Mutations in a minibinder against a Mytilus NTR domain-containing protein

The target is an NTR domain-containing protein from the mussel Mytilus, possibly represented here by a single domain. The binder is a helical miniprotein of 92 residues. All structures and outcomes below are computed with a structural model: they are plausible predictions, unconfirmed by experiment.

Target sequence: MRVMLQILTLMVVGLTTVSARKTKCVCPGPYHPMTLFDFSDFCIKGTVKVKKQVWVEDAPHGKDPENKRHDNKYSVYVKKVLKGPCEKKSTMQIYSKGCTSYCGMNLKVGQTYLLCGTMIGNEYWINKCGFNKKWTKVTPHQHNAIKYRYRQQSGCMEKCQMNPKKPKHCYFNYATCQRKYYGYKYHKGIGYECDWYISKGGGFKKCCDGKDPYYTKG

Starting binder: MSEEDRELLREAERLKREIEELTKDPDDRKQYENIMKDAQEYMKKDPSIAKNPHKMARMFWKLNYKYGDDEDLFEILEKQKEVFLIEIALAQ

Folding the sequences together gives this model.
Amino acid sequence: MRVMLQILTLMVVGLTTVSARKTKCVCPGPYHPMTLFDFSDFCIKGTVKVKKQVWVEDAPHGKDPENKRHDNKYSVYVKKVLKGPCEKKSTMQIYSKGCTSYCGMNLKVGQTYLLCGTMIGNEYWINKCGFNKKWTKVTPHQHNAIKYRYRQQSGCMEKCQMNPKKPKHCYFNYATCQRKYYGYKYHKGIGYECDWYISKGGGFKKCCDGKDPYYTKG
Amino acid sequence: MSEEDRELLREAERLKREIEELTKDPDDRKQYENIMKDAQEYMKKDPSIAKNPHKMARMFWKLNYKYGDDEDLFEILEKQKEVFLIEIALAQ
């Protein structure tokens, strides 16, 4: 009886500590990179110049019992504007949550990134769920996509499935929601059929065979 | 009304009940009301969101930046998105 009572007491104490907030970043989707690019209000190639931590009053939810939340504020030099109202050769302020468990990002000062995010009020925000990566991790095929194909074919995005059926690594880089080129009969307006088109050239084949030295992830 | 429509209606009602359970906490209820207010502001600026699954998903993607760092609010966001997507499907 005493051992059972002590076990129950420990279980009650354990239950109260388990009620402490569990934080793990969970992302909506998954979405294709083209969809993420389309969902974003801005996309840039930028170099992080300054990182500051800023204290935030209670989280929007108000459940943080210690009220020790902070955001990261980054000063980012814009090298290229891929999408949005940003200005090339300017410095902009970009916010992220402070912890990765809140889907925050820890960017390194001096590092160049692809950064895509959303505008909340007058602020630019990024998170782990967005289309963000070190610029050196942008594959040659992704580079062409974010510079040309995604913008050129953005008129198709509402007509393609949001989550294409083959979201594997090679598909993410070689698929584009676009108008079909071959066998397609002309329609008026934006009238060409839109679908996920996969460029099945040598690069896609090498990636699927595991022989593409530039391609480690989808 | 088709059986598919009845199944969609039942699913929407189940999701709404799950949102009610998730928002019993007054703080969660307040944040749910904020989410819905922000969603209405997006739809005022672009009424086509209410009829377009892609635009609806994009709106909730943006709302996730503001509210989705909390696991409970993320669940509410995903369930409310599904409710709106069902409503679009029923209107077609």
């Amino acid at each position: 009886m005493r051992v059972m009572l002590q076990i129950l007491t420990l279980m009650v104490v354990g239950l109260t500590t388990v009620s402490a907030r569990k934080t793990k970043c969970v992302c909506p989707g998954p979405y294709h990179p083209m969809t993420l690019f389309d969902f974003s209000d801005f996309c840039i190639k930028g170099t992080v110049k300054v990182k500051k931590q800023v204290w935030v009053e209670d989280a929007p939810h108000g459940k943080d019992p210690e009220n020790k939340r902070h955001d990261n504020k980054y000063s980012v030099y814009v090298k290229k504007v891929l999408k949005g109202p940003c200005e090339k050769k300017s410095t902009m302020q970009i916010y992220s949550k402070g912890c990765t468990s809140y889907c925050g990002m820890n960017l390194k000062v001096g590092q160049t990134y692809l950064l895509c995010g959303t505008m909340i009020g007058n602020e630019y925000w990024i998170n782990k769920c967005g289309f963000n990566k070190k610029w050196t991790k942008v594959t040659p095929h992704q580079h062409n996509a974010i510079k040309y194909r995604y913008r050129q074919q953005s008129g198709c995005m509402e007509k393609c499935q949001m989550n294409p059926k083959k979201p594997k690594h090679c598909y993410f880089n070689y698929a584009t929601c676009q108008r079909k080129y071959y066998g397609y009969k002309y329609h008026k307006g934006i009238g060409y059929e839109c679908d996920w088109y996969i460029s099945k050239g040598g690069g896609f084949k090498k990636c699927c065979d595991g022989k593409d030295p530039y391609y480690t992830k989808g | 009304m088709s059986e598919e429509d009845r199944e969609l209606l039942r699913e929407a009602e189940r999701l709404k009940r799950e949102i009610e359970e998730l928002t019993k906490d007054p703080d969660d209820r307040k944040q749910y009301e904020n989410i819905m207010k922000d969603a209405q502001e997006y739809m005022k600026k672009d009424p086509s969101i209410a009829k377009n699954p892609h635009k609806m998903a994009r709106m909730f993607w943006k709302l996730n930046y503001k509210y989705g760092d909390d696991e409970d609010l993320f669940e509410i966001l995903e369930k409310q998105k599904e409710v709106f997507l069902i409503e679009i499907a029923l209107a077609q």

The site spans the target's Val26 to Tyr31 loop, helical residues including Phe39 and Glu158, and strands bearing Thr118 and Trp125. The binder meets it mainly through helix 4, the following loop and helix 5. Each mutant is compared with the reference, the best design so far, initially the starting binder. Mutated residues belong to the binder and their contact partners to the target.

1. The first mutant combines W61N and F74L. Binder Trp61 lies against target Pro28, Tyr31, Leu36, Phe39 and Cys129, while Phe74 covers Val26, Cys27 and Pro28. The mutant is predicted to bind worse. The pose shifts, Asn61 retains only Phe39, and Leu74 makes only marginal contact. Both smaller side chains probably leave nonpolar surface uncovered.

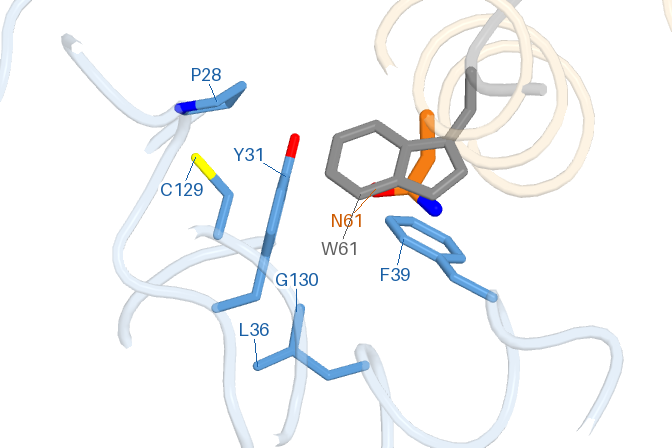
W61N beside target Pro28, Tyr31, Leu36 and Phe39, with the old side chain gray, the new one orange and target residues blue. Throughout, dashed lines are the polar contacts of just the one model drawn; some don't hold up in repeat predictions, and the text doesn't count them.

2. Q31L, N52D and F74K alter a helix 2 contact with target His61, a loop hydrogen bond to Glu158 and the ring over Val26 to Pro28, respectively. The predicted effect is negative. Leu31 moves to Pro60, Asp52 loses the hydrogen bond, and Lys74 only grazes Val26 and Cys103. Lost ring packing may contribute, as may placing an acid near Glu158.

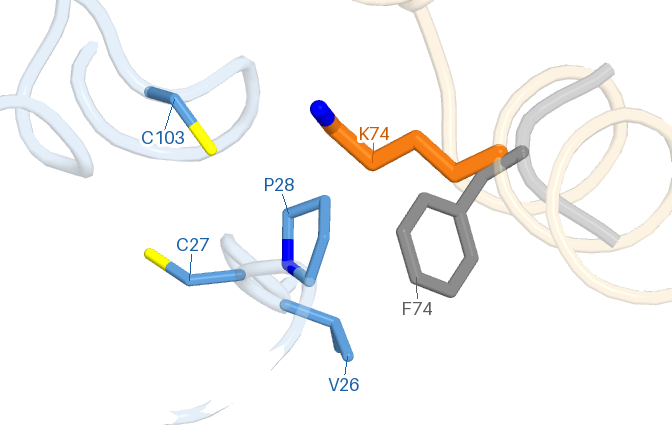
F74K with target Val26, Cys27, Pro28 and Cys103.

3. Q31V replaces the glutamine against target His61, and W61Q the tryptophan in the patch around Phe39. This pair is inferior by the score. Val31 preserves its contact, but Gln61 keeps only Phe39, suggesting that a polar amide suits this hydrophobic patch poorly.

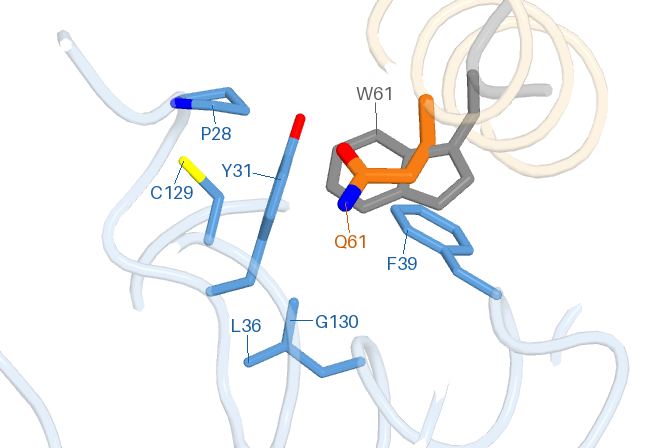
W61Q with target Pro28, Tyr31, Leu36 and Phe39.

4. K66S shortens a helix 4 lysine resting on Ile120, and E78G removes a helix 5 side chain that skims Pro28. The mutant is predicted to bind far worse. Ser66 hardly reaches Ile120, and Gly78 has no lasting contact. These small losses do not explain so large an effect; glycine may also destabilize the helix.

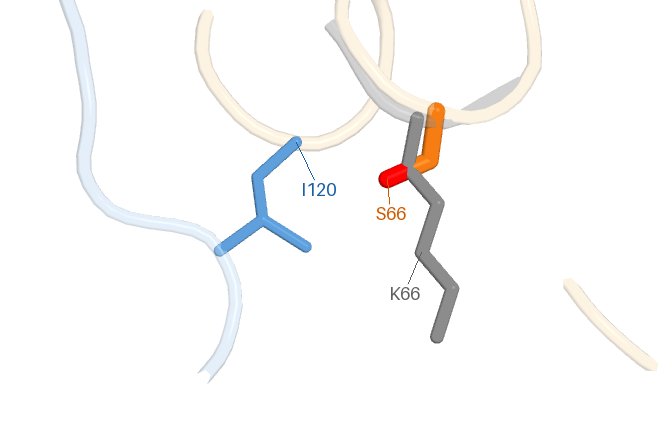
K66S with target Ile120.

5. A57M lengthens a helix 4 residue touching Met162, while A89R changes a helix 5 position with no stable target contact. The mutant is predicted to bind better and becomes the reference. Met57 keeps Met162 and also reaches Tyr31 and Phe39, whereas Arg89 remains unengaged. Added hydrophobic packing is the likelier cause, although neither mutation is tested alone.

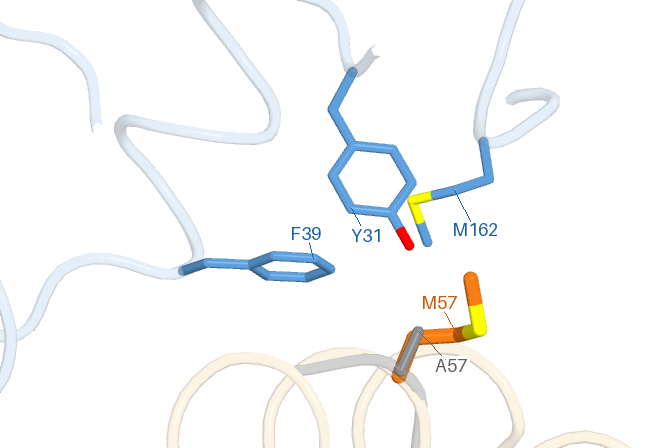
A57M with target Tyr31, Phe39 and Met162.

6. Y65T and D69F come next. Binder Tyr65 lies across Gly117, Thr118 and Trp125 to Asn127; the loop residue Asp69 touches Tyr102 and forms salt bridges with target Arg69 and Lys97. Predicted binding is about the same, so the reference stays. Thr65 contacts Thr118 and Ile120, and Phe69 meets Cys103, Asn127 and Cys129. The new ring may offset the lost interactions.

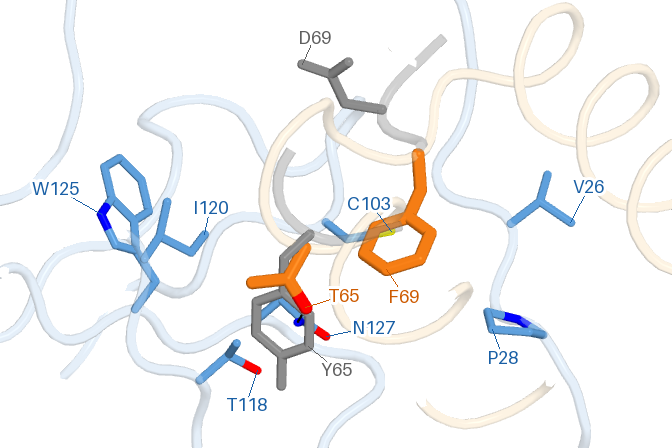
Y65T and D69F with target Cys103, Thr118, Ile120, Trp125 and Asn127.

7. K55F changes a lysine that now only brushes Glu158, and K62I one that pairs with Asp41 and rests on Thr118. The predicted effect is negative. Phe55 adds no substantial contact, and Ile62 loses the salt bridge and most of the packing. Binder Arg58 switches from Asp38 to Asp41, but apparently does not make up for Lys62.

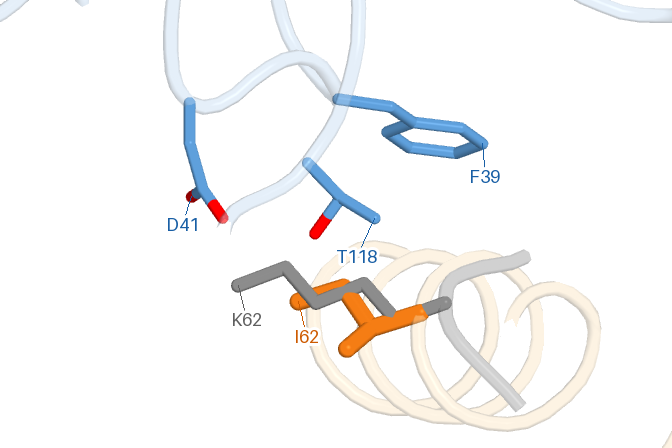
K62I with target Phe39, Asp41 and Thr118.

8. Q31W and D70W replace a glutamine hydrogen-bonded to the Pro60 backbone and a loop aspartate against target His61. The result is far inferior by the score. Trp31 contacts Pro60 and His61 and Trp70 contacts Pro28, but the pose shifts and binder Asn64 and Leu73 lose their packing. The bulky rings may not fit the original arrangement.

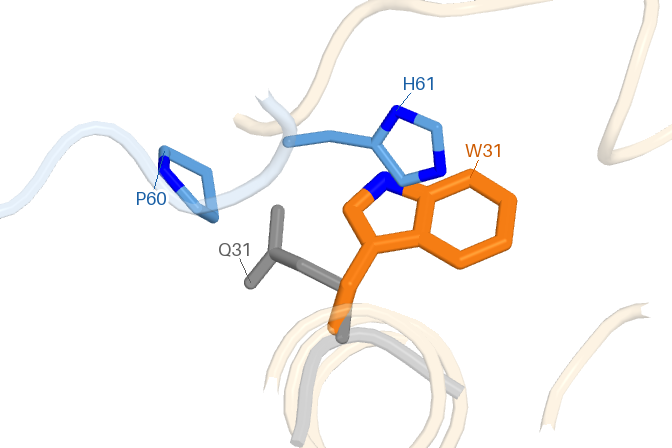
Q31W with target Pro60 and His61, the old binder laid onto the new pose.

9. This mutant carries Q31I, H54R and F74W. Gln31 bonds to the Pro60 backbone and Phe74 covers Val26 to Pro28. His54, in helix 4, hydrogen-bonds to Asp38 and touches Phe39, Met157, Glu158 and Met162. Binding is predicted to be much worse. Ile31 rests on target His61, Arg54 pairs with Asp38 but packs only against Met157, and Trp74 keeps only Val26. Shape seems to matter more here than added charge or size.

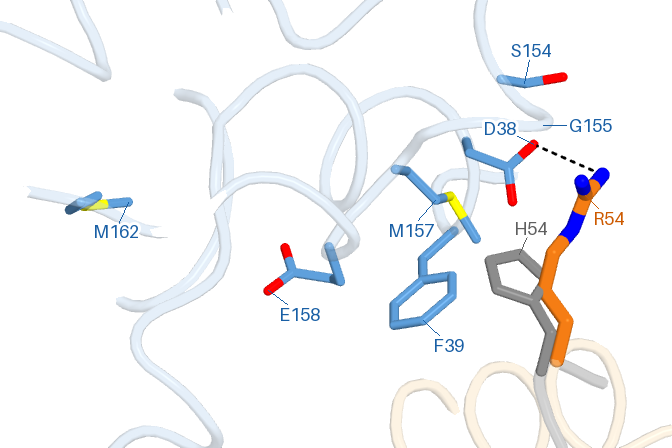
H54R with target Asp38, Phe39, Met157, Glu158 and Met162.

10. Y65F removes the hydroxyl from the ring lying on the target's strands, and D69V removes the charge that pairs with target Arg69 and Lys97. The score is essentially unchanged, and the reference is kept. Phe65 preserves the packing except at Gly117, while Val69 makes only glancing contacts. Neither the hydroxyl nor these salt bridges appear essential.

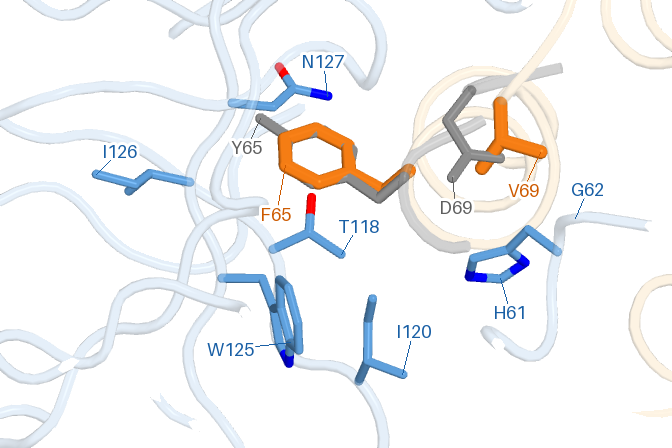
Y65F and D69V with target His61, Thr118, Trp125, Ile126 and Asn127.

11. N64Y and F74N exchange amide and aromatic side chains at two positions touching Pro28. The mutant is predicted to bind worse. Tyr64 gains no new partner, and Asn74 trades its packing for a hydrogen bond to the Val26 backbone, probably a poor substitute for burying a ring.

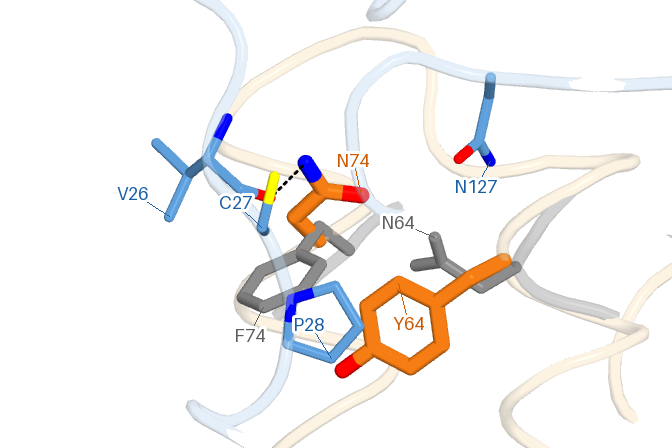
F74N and N64Y with target Val26, Cys27, Pro28 and Asn127.

12. E71L changes a helix 5 residue loosely near Lys22 and Lys24, and F74D replaces the ring over Val26 to Pro28. The predicted effect is strongly negative. Leu71 contacts Ala20 and Lys22, and Asp74 forms a salt bridge with Lys22. These gains apparently cannot repay the lost hydrophobic cover.

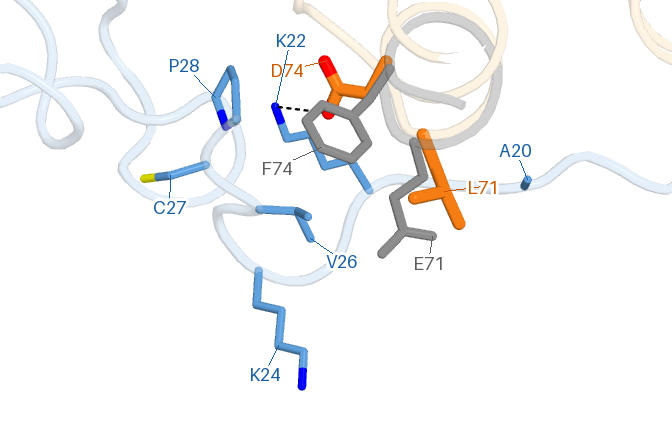
E71L and F74D with target Ala20, Lys22, Val26 and Pro28.

13. D25L removes a loop aspartate paired with Lys63, and K55I a lysine at the fringe of Glu158. The predicted effect is neutral, and neither mutation is retained. Leu25 and Ile55 have no persistent target contact, suggesting that the original, probably exposed, interactions contribute little.

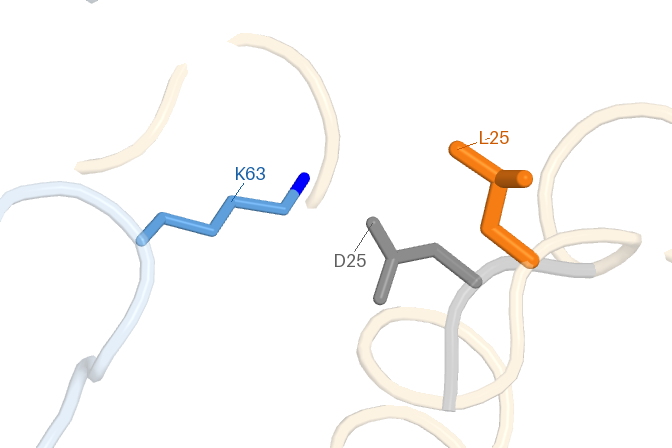
D25L with target Lys63.

14. R58Y replaces a helix 4 arginine that pairs with Asp38 and lies on Phe39; E71T alters the weak contact with Lys22 and Lys24. The mutant is inferior by the score. Tyr58 keeps Phe39 and hydrogen-bonds to Asp41, while Thr71 just reaches Thr23. A positive charge may suit this acidic neighborhood better than a neutral ring.

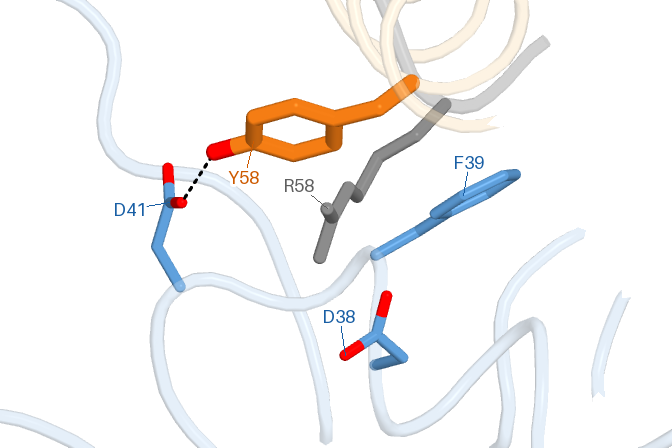
R58Y with target Asp38, Phe39 and Asp41.

15. K66S and F74L are combined, with Lys66 now only brushing Ile120 and Phe74 still spanning Val26 to Pro28. The pair is predicted to bind worse. Ser66 remains marginal, and Leu74 holds Val26 alone. Hydrophobicity without the flat ring seems insufficient at position 74, though K66S may share the cost.

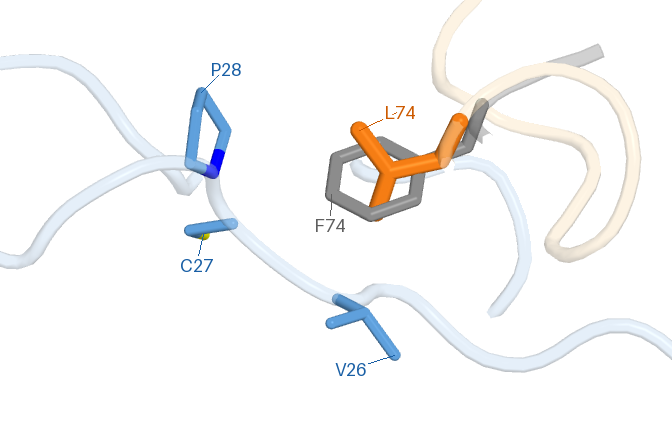
F74L with target Val26, Cys27 and Pro28.

16. W61Y, E71S and D72N are introduced together. Trp61 contacts Pro28, Tyr31, Leu36, Phe39, Cys129 and Gly130; Glu71 is loosely near Lys22 and Lys24, and Asp72 near Lys63. This mutant is superior by the score and becomes the reference. Tyr61 keeps Tyr31, Leu36 and Phe39, Ser71 stays peripheral, and Asn72 has no stable contact. Unlike the amides, tyrosine preserves the center of the patch, but the contacts do not explain the gain or assign it to one mutation.

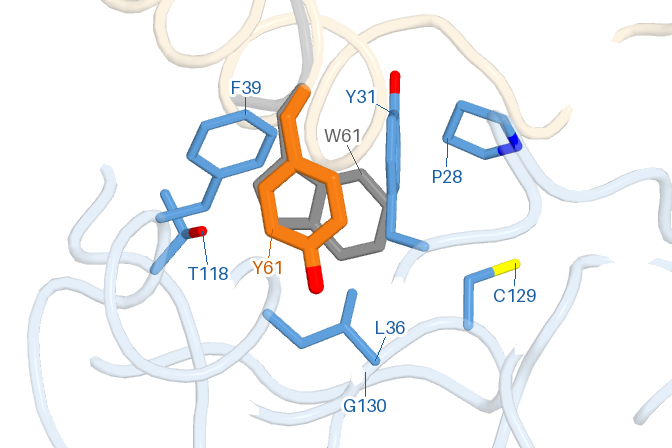
W61Y with target Pro28, Tyr31, Leu36, Phe39 and Cys129.

17. Y61M, K62E and D69E alter the ring on Tyr31, Leu36 and Phe39, the lysine paired with Asp41, and the aspartate paired with Lys97. The predicted effect is large and negative. Glu69 keeps that salt bridge, but Met61 contacts only Phe39 and Cys129, and Glu62 sits close to the like-charged Asp41. Binder Phe74 also leaves Cys27 and Pro28. Repulsion and poorer packing probably both contribute.

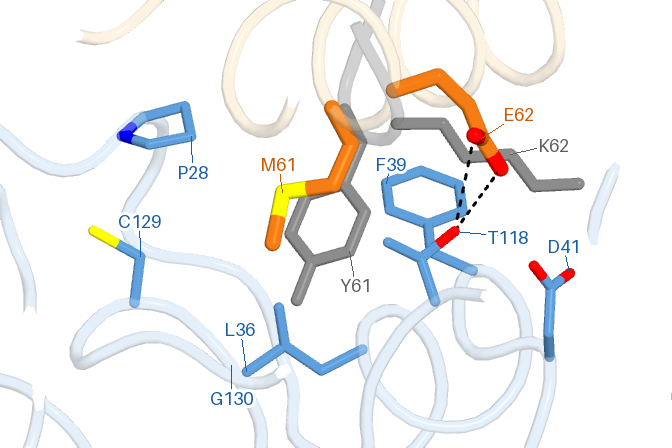
Y61M and K62E with target Leu36, Phe39, Asp41, Thr118 and Cys129.

18. N52L replaces the asparagine hydrogen-bonded to Glu158, and P53D a helix 4 proline with no regular target contact. The mutant is level with the reference by the score and is not adopted. Leu52 only grazes Glu158 and Asp53 stays clear of the target, so the hydrogen bond appears dispensable.

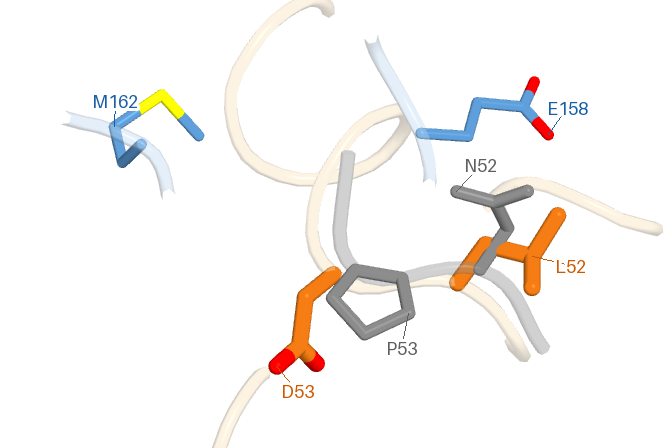
N52L and P53D with target Glu158 and Met162.

The best design overall is mutant 16, which carries A57M, W61Y, E71S, D72N and A89R. It is predicted to bind far better than the starting binder, and its interface is modelled with confidence.

Final binder: MSEEDRELLREAERLKREIEELTKDPDDRKQYENIMKDAQEYMKKDPSIAKNPHKMMRMFYKLNYKYGDDSNLFEILEKQKEVFLIEIRLAQ

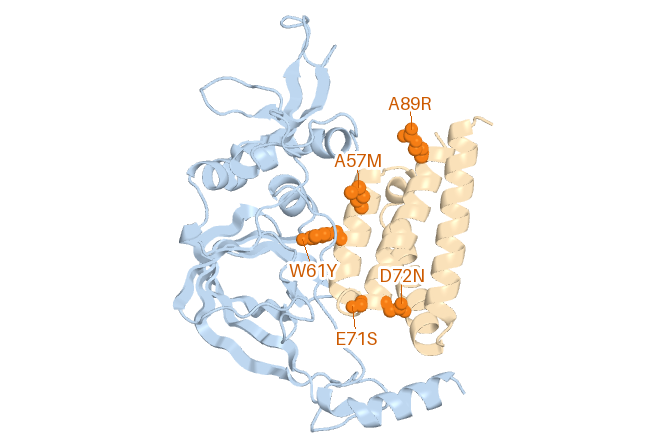
The final complex, with the target pale blue, the binder pale orange and side chains that differ from the start as orange spheres.

Because every mutant combines several mutations, preferences at single positions remain inferences. The predictions favor a binder that covers the target's Tyr31, Leu36 and Phe39 with an aromatic ring at position 61, tyrosine in the best design, beside a long hydrophobic residue such as Met57. They also favor Phe74 over target Val26 to Pro28, since every mutant replacing it is inferior by the score. Around the target's acidic Asp38 and Asp41, they favor keeping binder His54, Arg58 and Lys62, although Arg58 retains only its Phe39 packing in the final model.

Binder Tyr65 covers the target's strands but tolerates the replacements tried alongside changes at position 69, and the polar contacts of positions 25, 52, 55 and 69 seem expendable. The predictions argue against amides at position 61, an acid facing Asp41, paired tryptophans at positions 31 and 70, shortening Lys66 while placing glycine in helix 5, and trading close hydrophobic packing for a new salt bridge or hydrogen bond.